Engineer: The target is a putative Se/S carrier protein-like domain-containing protein from Bacillota.

Target sequence: MEQEYILSFSSFYKAAYAEDMLEESGIRSTMKKLPPELIRSCGTGLYLRSSDIEEVLRVLDNKQIVPLGVFRIKREGKNRKSYIRVR

Starting nanobody, numbered sequentially along the chain: QVQLVETGGGLVQPGGSLRLSCAASGFEVEFRPVGWARQVPGKGLEWVSYIDPDGDTNYQSSVKGRFTISRDNAKSTVYLQMNSLKPEDTAVYYCARPRFFFASYLDLNERFYWGQGTQVTVSS

Predicted complex (target, then binder):
């Protein structure tokens, strides 16, 4: 069962490097602007779908990449989203 | 899925102009270098032009001053405006995006996502 996640990073280049490492491992993700409520320093993050976010994070950890935050997207009815920090 | 779809090719007389479009999906064009390569008959594949995320452009010397690359982020589209066309510009033109943001992890064949190509023919 796939869920939607956003990974935030401390810089654009960390997000880009993370995207490359996930791509190398066969994990699709997309660089996009973060929702305003998730911006801490860099306004760009990685969006992805996963049924096993822990494996995604393990792949990144093996490359010494630790996201600034990991958020699950929760859809709250019509046209509303909230973000649940899971790391 | 990353997809690149080229349109706008055709037959044109020397000195004419064409505008190629590359419709991109599966990524945001403003976060990746995107560009054009061409397969010239009897020659290999060669780079033509690309645009970086910062908006910086680069051109092969033989097209510099005649071709202009641009993009429209809202439409997820990259353009190649080709002016003062010459017979030697005849080729299949491909839109391309590096597979990785930081280049050169893999063999050349696996380094890029490619479109299907669009034929440009410059002939009297």

None of these binders has been made or tested; all structures and binding effects are predictions.

Is R32H+R99K favourable for binding? The binder's Arg32 in CDR1 forms salt bridges with target Glu19 and Asp20, and its Arg99 in CDR3 rests against and pairs with target Glu23.

Analyst: No, it is predicted to be unfavourable, and no reliable pose emerges. Mostly neutral histidine and lysine's smaller charged group may suit these acids less well, but their effects cannot be separated.

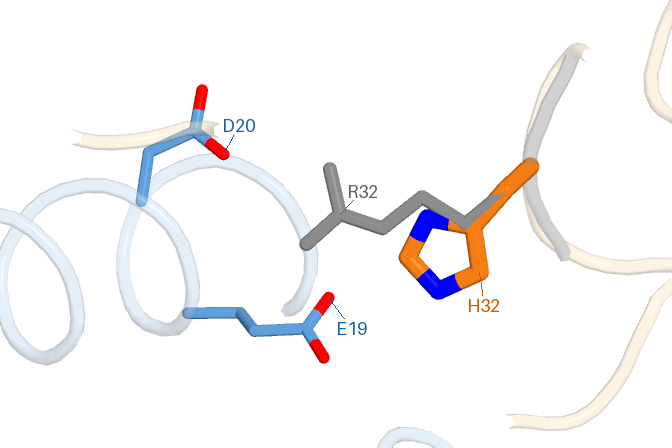
R32H laid onto the parent's pose near target Glu19 and Asp20, with the old side chain gray, the new one orange and target residues blue. These views use one predicted model apiece and draw its polar contacts as dashes; the text goes by what most predictions agree on, which may be fewer bonds.

Engineer: The binder's Arg111 in CDR3 has no steady target contact. True or false: R111K binds less tightly than the parent sequence.

Analyst: False; it is predicted to bind more tightly and becomes the parent sequence. Lysine makes no lasting contact either, so the contacts don't explain the gain.

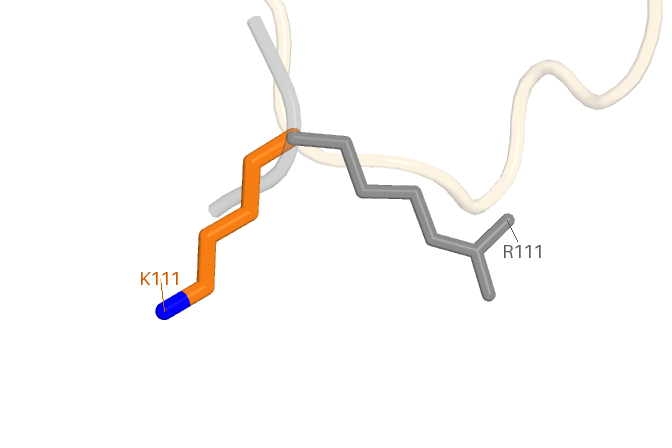
R111K, with no target residue close enough to draw.

Engineer: Would F102K strengthen the grip? This CDR3 phenylalanine lies against the target's helical Tyr13, Ala16 and Tyr17, and its backbone hydrogen-bonds to Asp20.

Analyst: No, the predicted grip weakens greatly, leaving the pose uncertain. A flexible, charged chain probably cannot replace a ring on this largely nonpolar patch.

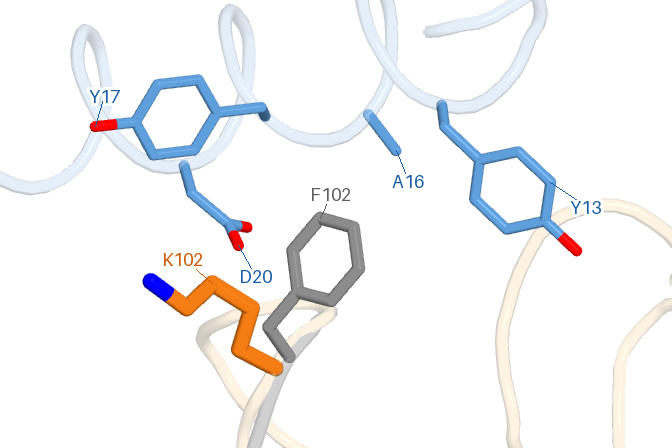
F102K beside target Tyr13, Ala16, Tyr17 and Asp20.

Engineer: Weaker or stronger: F102R, replacing the same ring?

Analyst: Weaker in the prediction, without a dependable pose. Arginine's flat end may imitate a ring a little better than lysine does, but it still brings charge to that patch.

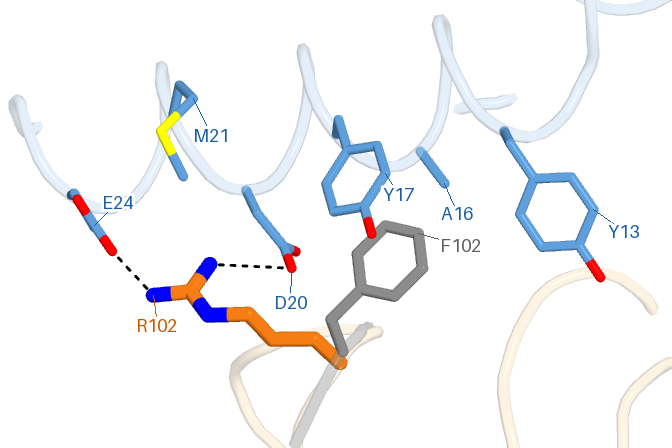
F102R near target Tyr13, Ala16, Tyr17, Asp20, Met21 and Glu24.

Engineer: How does F101I alter recognition? The binder's Phe101 nestles against target Phe12, Tyr13 and Ala16, with a backbone hydrogen bond to Asp20.

Analyst: Predicted recognition worsens sharply, and the binder cannot be placed reliably. Isoleucine is also hydrophobic, so the ring's size and flatness likely matter.

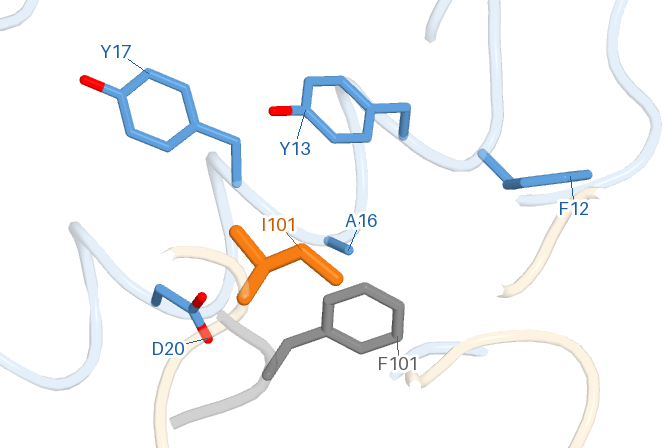
F101I among target Phe12, Tyr13, Ala16, Tyr17 and Asp20.

Engineer: Is L106R+Y113H favourable? In CDR3, Leu106 has no stable target contact, and Tyr113 only grazes target Glu23.

Analyst: Yes, it is predicted to be favourable, and both mutations join the parent sequence. Neither new residue holds a target contact, so the cause is unclear and neither gets sole credit.

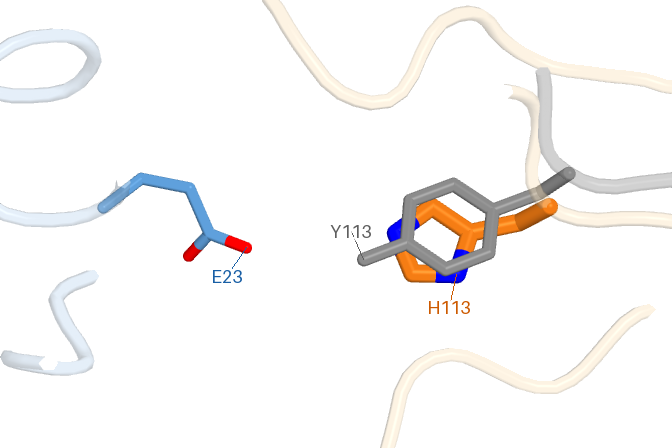
Y113H near target Glu23.

Engineer: True or false: F101L, replacing the ring against target Phe12, Tyr13 and Ala16, binds less tightly.

Analyst: True, much less tightly by prediction, with no trustworthy pose. Leucine branches differently from isoleucine yet fares poorly too, suggesting that these target aromatics prefer an aromatic partner.

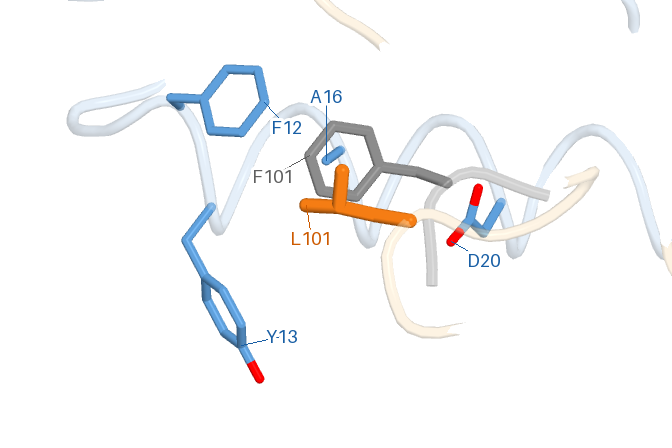
F101L beside target Phe12, Tyr13, Ala16 and Asp20.

Engineer: Would G26S+R99H strengthen the grip? Gly26 in CDR1 brushes target Thr30. The binder's Arg99 holds target Glu23 through packing, a salt bridge and a hydrogen bond to its backbone.

Analyst: No, the modelled grip is far weaker and the pose unresolved. Histidine lacks arginine's reach and dependable charge, though serine might also disturb CDR1.

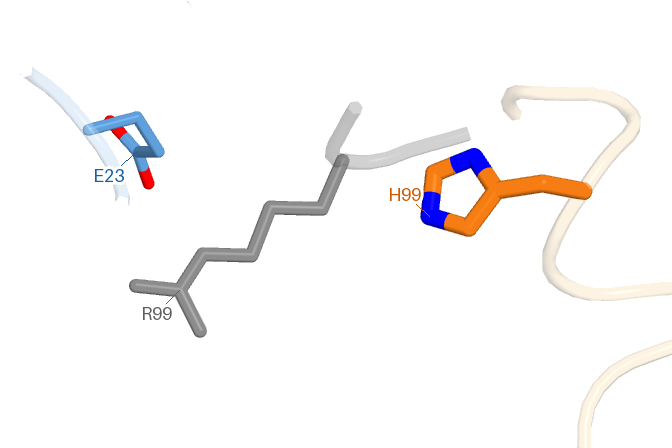
R99H laid onto the parent's pose beside target Glu23.

Engineer: Weaker or stronger: E28D+R32K? In CDR1, Glu28 skims target Met31 and Lys32, while Arg32 pairs with target Glu19.

Analyst: Weaker, as computed. Aspartate keeps the light contacts and lysine keeps the salt bridge, so the contacts offer no clear reason. Preserving both charges is apparently not enough.

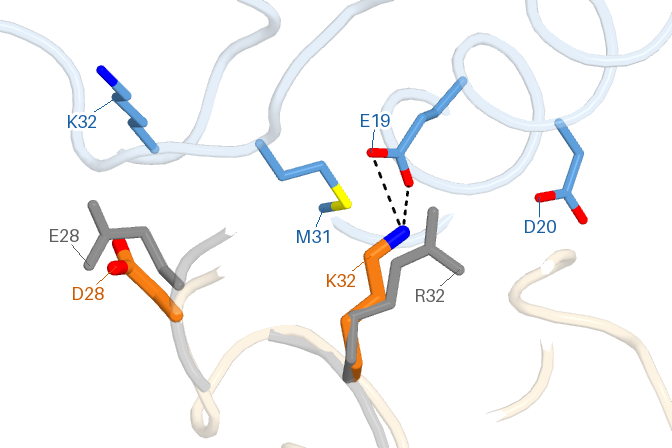
E28D+R32K with target Glu19, Asp20, Met31 and Lys32.

Engineer: How does R99N+F101N alter recognition? It replaces the arginine on target Glu23 and the ring on target Phe12, Tyr13 and Ala16.

Analyst: Recognition is predicted to worsen greatly, with no settled pose. Short, neutral asparagines probably sacrifice both the salt bridge and the aromatic packing.

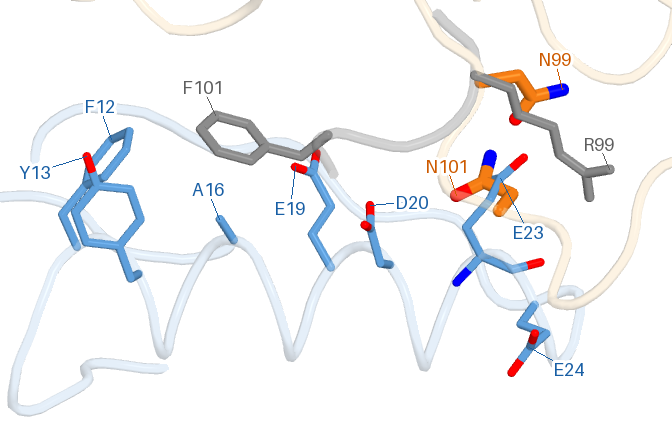
R99N+F101N laid onto the parent's pose near target Phe12, Tyr13, Ala16 and Glu23.

Engineer: Is G26K+F100T favourable? The binder's Gly26 lightly touches target Thr30, and its Phe100 in CDR3 lies across target Asp20, Glu23 and Glu24.

Analyst: No, the prediction is strongly unfavourable and gives no reliable pose. Threonine may be too small to cover that helical surface, and losing glycine's flexibility could contribute.

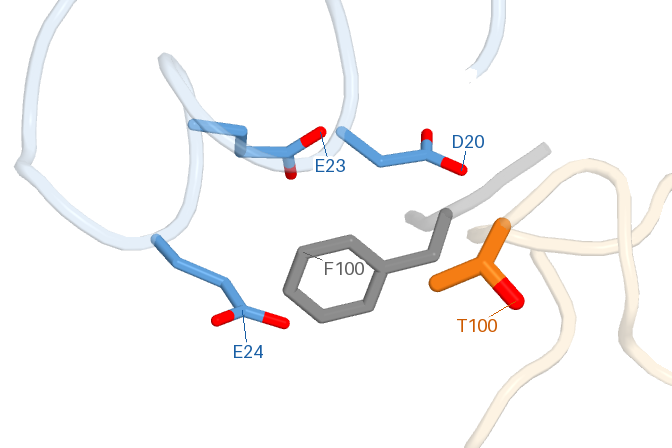
F100T beside target Asp20, Glu23 and Glu24.

Engineer: True or false: F102N+L108I binds less tightly. In CDR3, Phe102 covers target Tyr13, Ala16 and Tyr17, while Leu108 has no persistent target contact.

Analyst: True; computed binding is far weaker and the placement uncertain. Losing the ring is the likelier cause, though this pair doesn't isolate it.

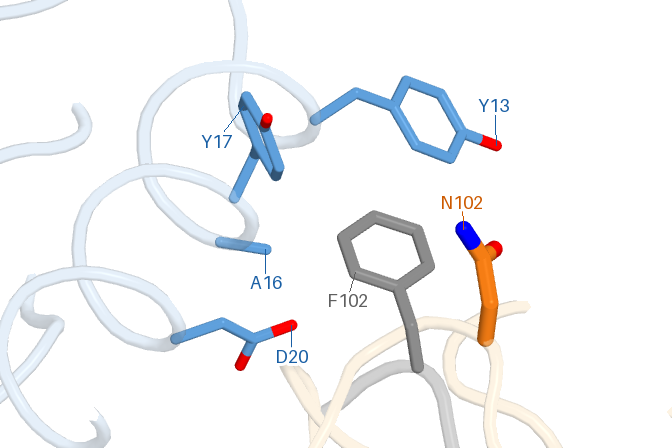
F102N beside target Tyr13, Ala16, Tyr17 and Asp20.

Engineer: Would F102N+Y105P strengthen the grip? It replaces that same ring and CDR3's Tyr105, which lacks a steady target contact.

Analyst: No, the expected grip is much weaker, again without a clear pose. Lost packing could account for it, while proline's share cannot be read from this variant.

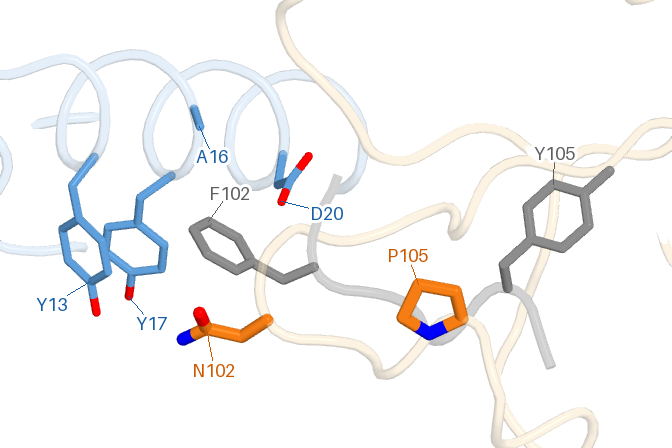
F102N+Y105P with target Tyr13, Ala16, Tyr17 and Asp20.

Engineer: Weaker or stronger: F100Y+F102D? These binder rings rest on the target's acidic stretch and tyrosine patch, respectively.

Analyst: Far weaker by prediction, with no dependable pose. Aspartate removes a ring and may be repelled by target Asp20. The effect of tyrosine's added hydroxyl remains unknown.

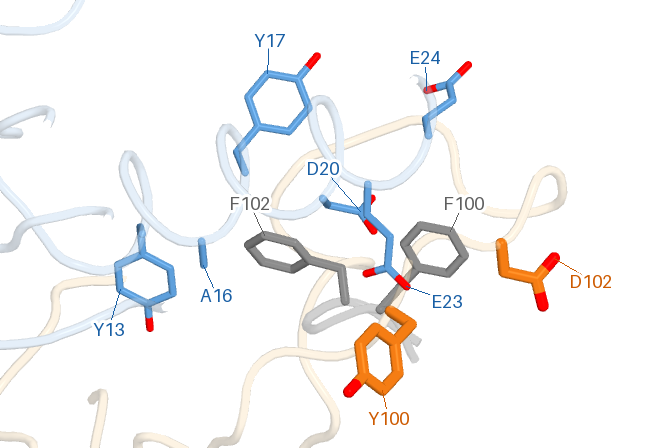
F100Y+F102D with target Tyr13, Ala16, Tyr17, Asp20, Glu23 and Glu24.

Engineer: How does S104D+Y105P alter recognition? Neither original CDR3 residue consistently touches the target.

Analyst: Predicted recognition improves, and both mutations enter the parent sequence. The new residues make no steady target contacts either. Proline might stiffen the loop, or aspartate stabilize a turn, but that is conjecture.

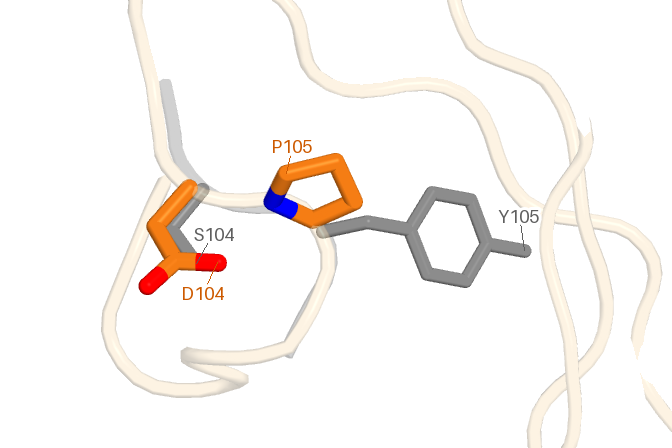
S104D+Y105P, with no target residue close enough to draw.

Engineer: Is E30Q+F100R favourable? Glu30 in CDR1 grazes target Lys33, and the binder's Phe100 covers target Asp20, Glu23 and Glu24.

Analyst: No, it is computed to be very unfavourable, and the pose is unresolved. Although arginine complements those acids in charge, a ring may fit their carbon stems better. E30Q could also contribute.

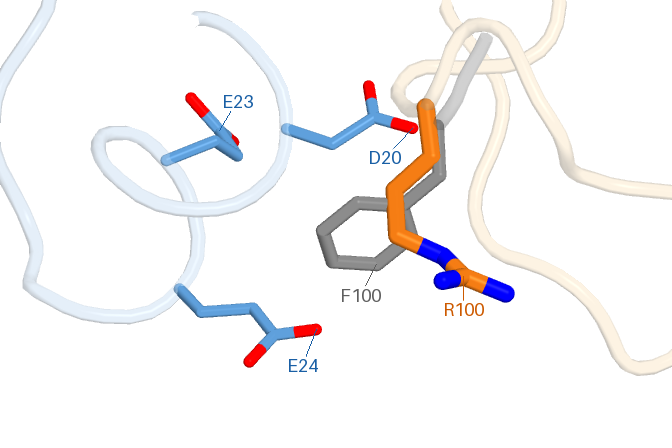
F100R beside target Asp20, Glu23 and Glu24.

Engineer: True or false: F102N alone, removing the ring from target Tyr13, Ala16 and Tyr17, binds less tightly.

Analyst: True, far less tightly in the model, with no secure placement. This mutation suffices for a large loss, probably because a small amide cannot cover the patch.

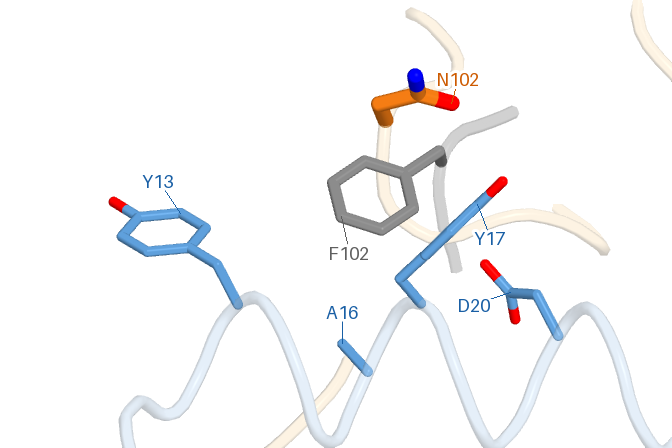
F102N near target Tyr13, Ala16, Tyr17 and Asp20.

Engineer: Would R32N+F102L strengthen the grip? The binder's Arg32 pairs with target Glu19, and its Phe102 sits on that same patch.

Analyst: No, the predicted grip weakens greatly, and no convincing pose appears. Asparagine gives up the charge and leucine the flat face; either or both could be responsible.

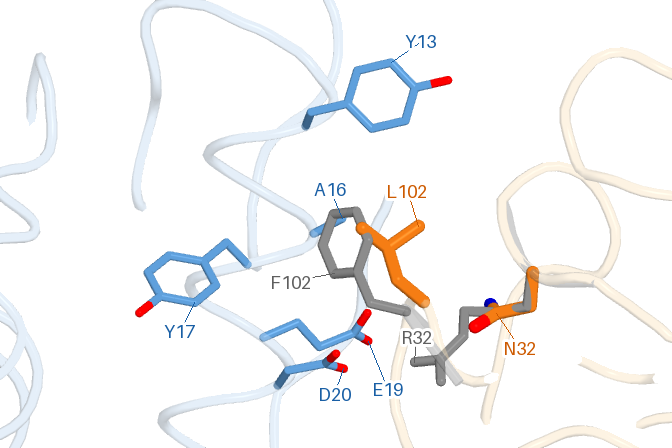
R32N+F102L laid onto the parent's pose near target Tyr13, Ala16, Tyr17, Glu19 and Asp20.

Engineer: Weaker or stronger: F31W+R99Q? Phe31 in CDR1 fits against target Phe12 and the strand residues Met31, Lys32 and Thr44. The binder's Arg99 pairs with target Glu23.

Analyst: Much weaker, as predicted, with the pose in doubt. Tryptophan may crowd its site, and glutamine cannot form the salt bridge, but neither effect is isolated.

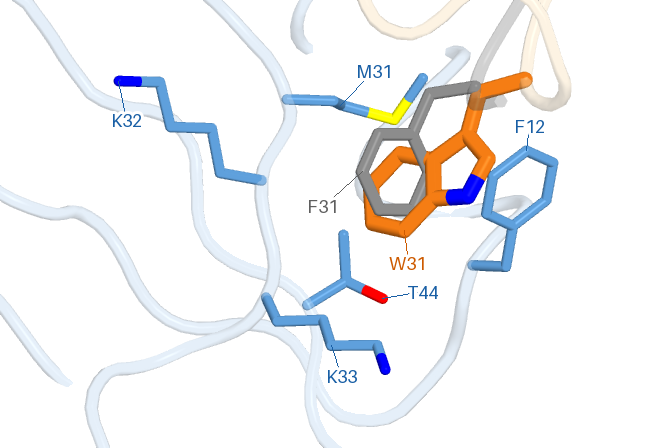
F31W among target Phe12, Met31, Lys32, Lys33 and Thr44.

Engineer: Which variant is best overall?

Analyst: The one carrying S104D+Y105P+L106R+R111K+Y113H. It is predicted to bind far better than the start, with a confidently modelled interface.

Its sequence: QVQLVETGGGLVQPGGSLRLSCAASGFEVEFRPVGWARQVPGKGLEWVSYIDPDGDTNYQSSVKGRFTISRDNAKSTVYLQMNSLKPEDTAVYYCARPRFFFADPRDLNEKFHWGQGTQVTVSS

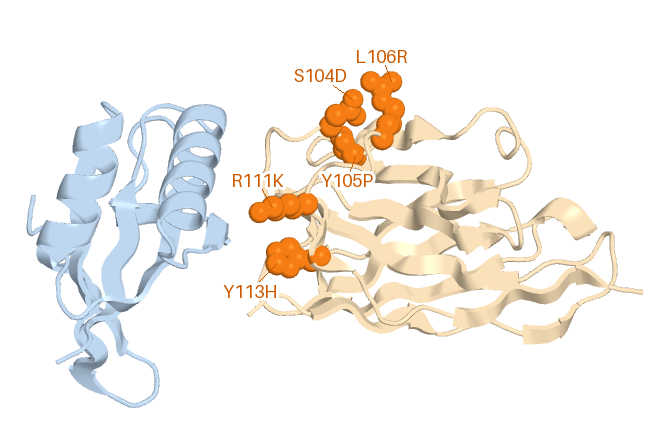
The final complex, with the target pale blue, the binder pale orange and side chains that differ from the start as orange spheres.

Engineer: What does this target want from a binder?

Analyst: The predictions favour three consecutive CDR3 phenylalanines on its helical face. Phe100 covers target Asp20, Glu23 and Glu24; Phe101 meets target Phe12, Tyr13 and Ala16; and Phe102 meets target Tyr13, Ala16 and Tyr17. The last two also hydrogen-bond through their backbones to target Asp20.

Around them, the predictions favour keeping the binder's Phe31 against the target's strands and Phe12, and its Arg32 and Arg99 paired with target Glu19 and Glu23, respectively. The evidence is firmest for Phe101 and Phe102, since the other positions change only in pairs.

Avoid aliphatic replacements at binder position 101 and charged or small polar ones at 102, and be wary of trading a ring for charge just because the surface is acidic. The predicted gains come from later CDR3 positions with little or no target contact, while the four rings and both interface arginines stay in place.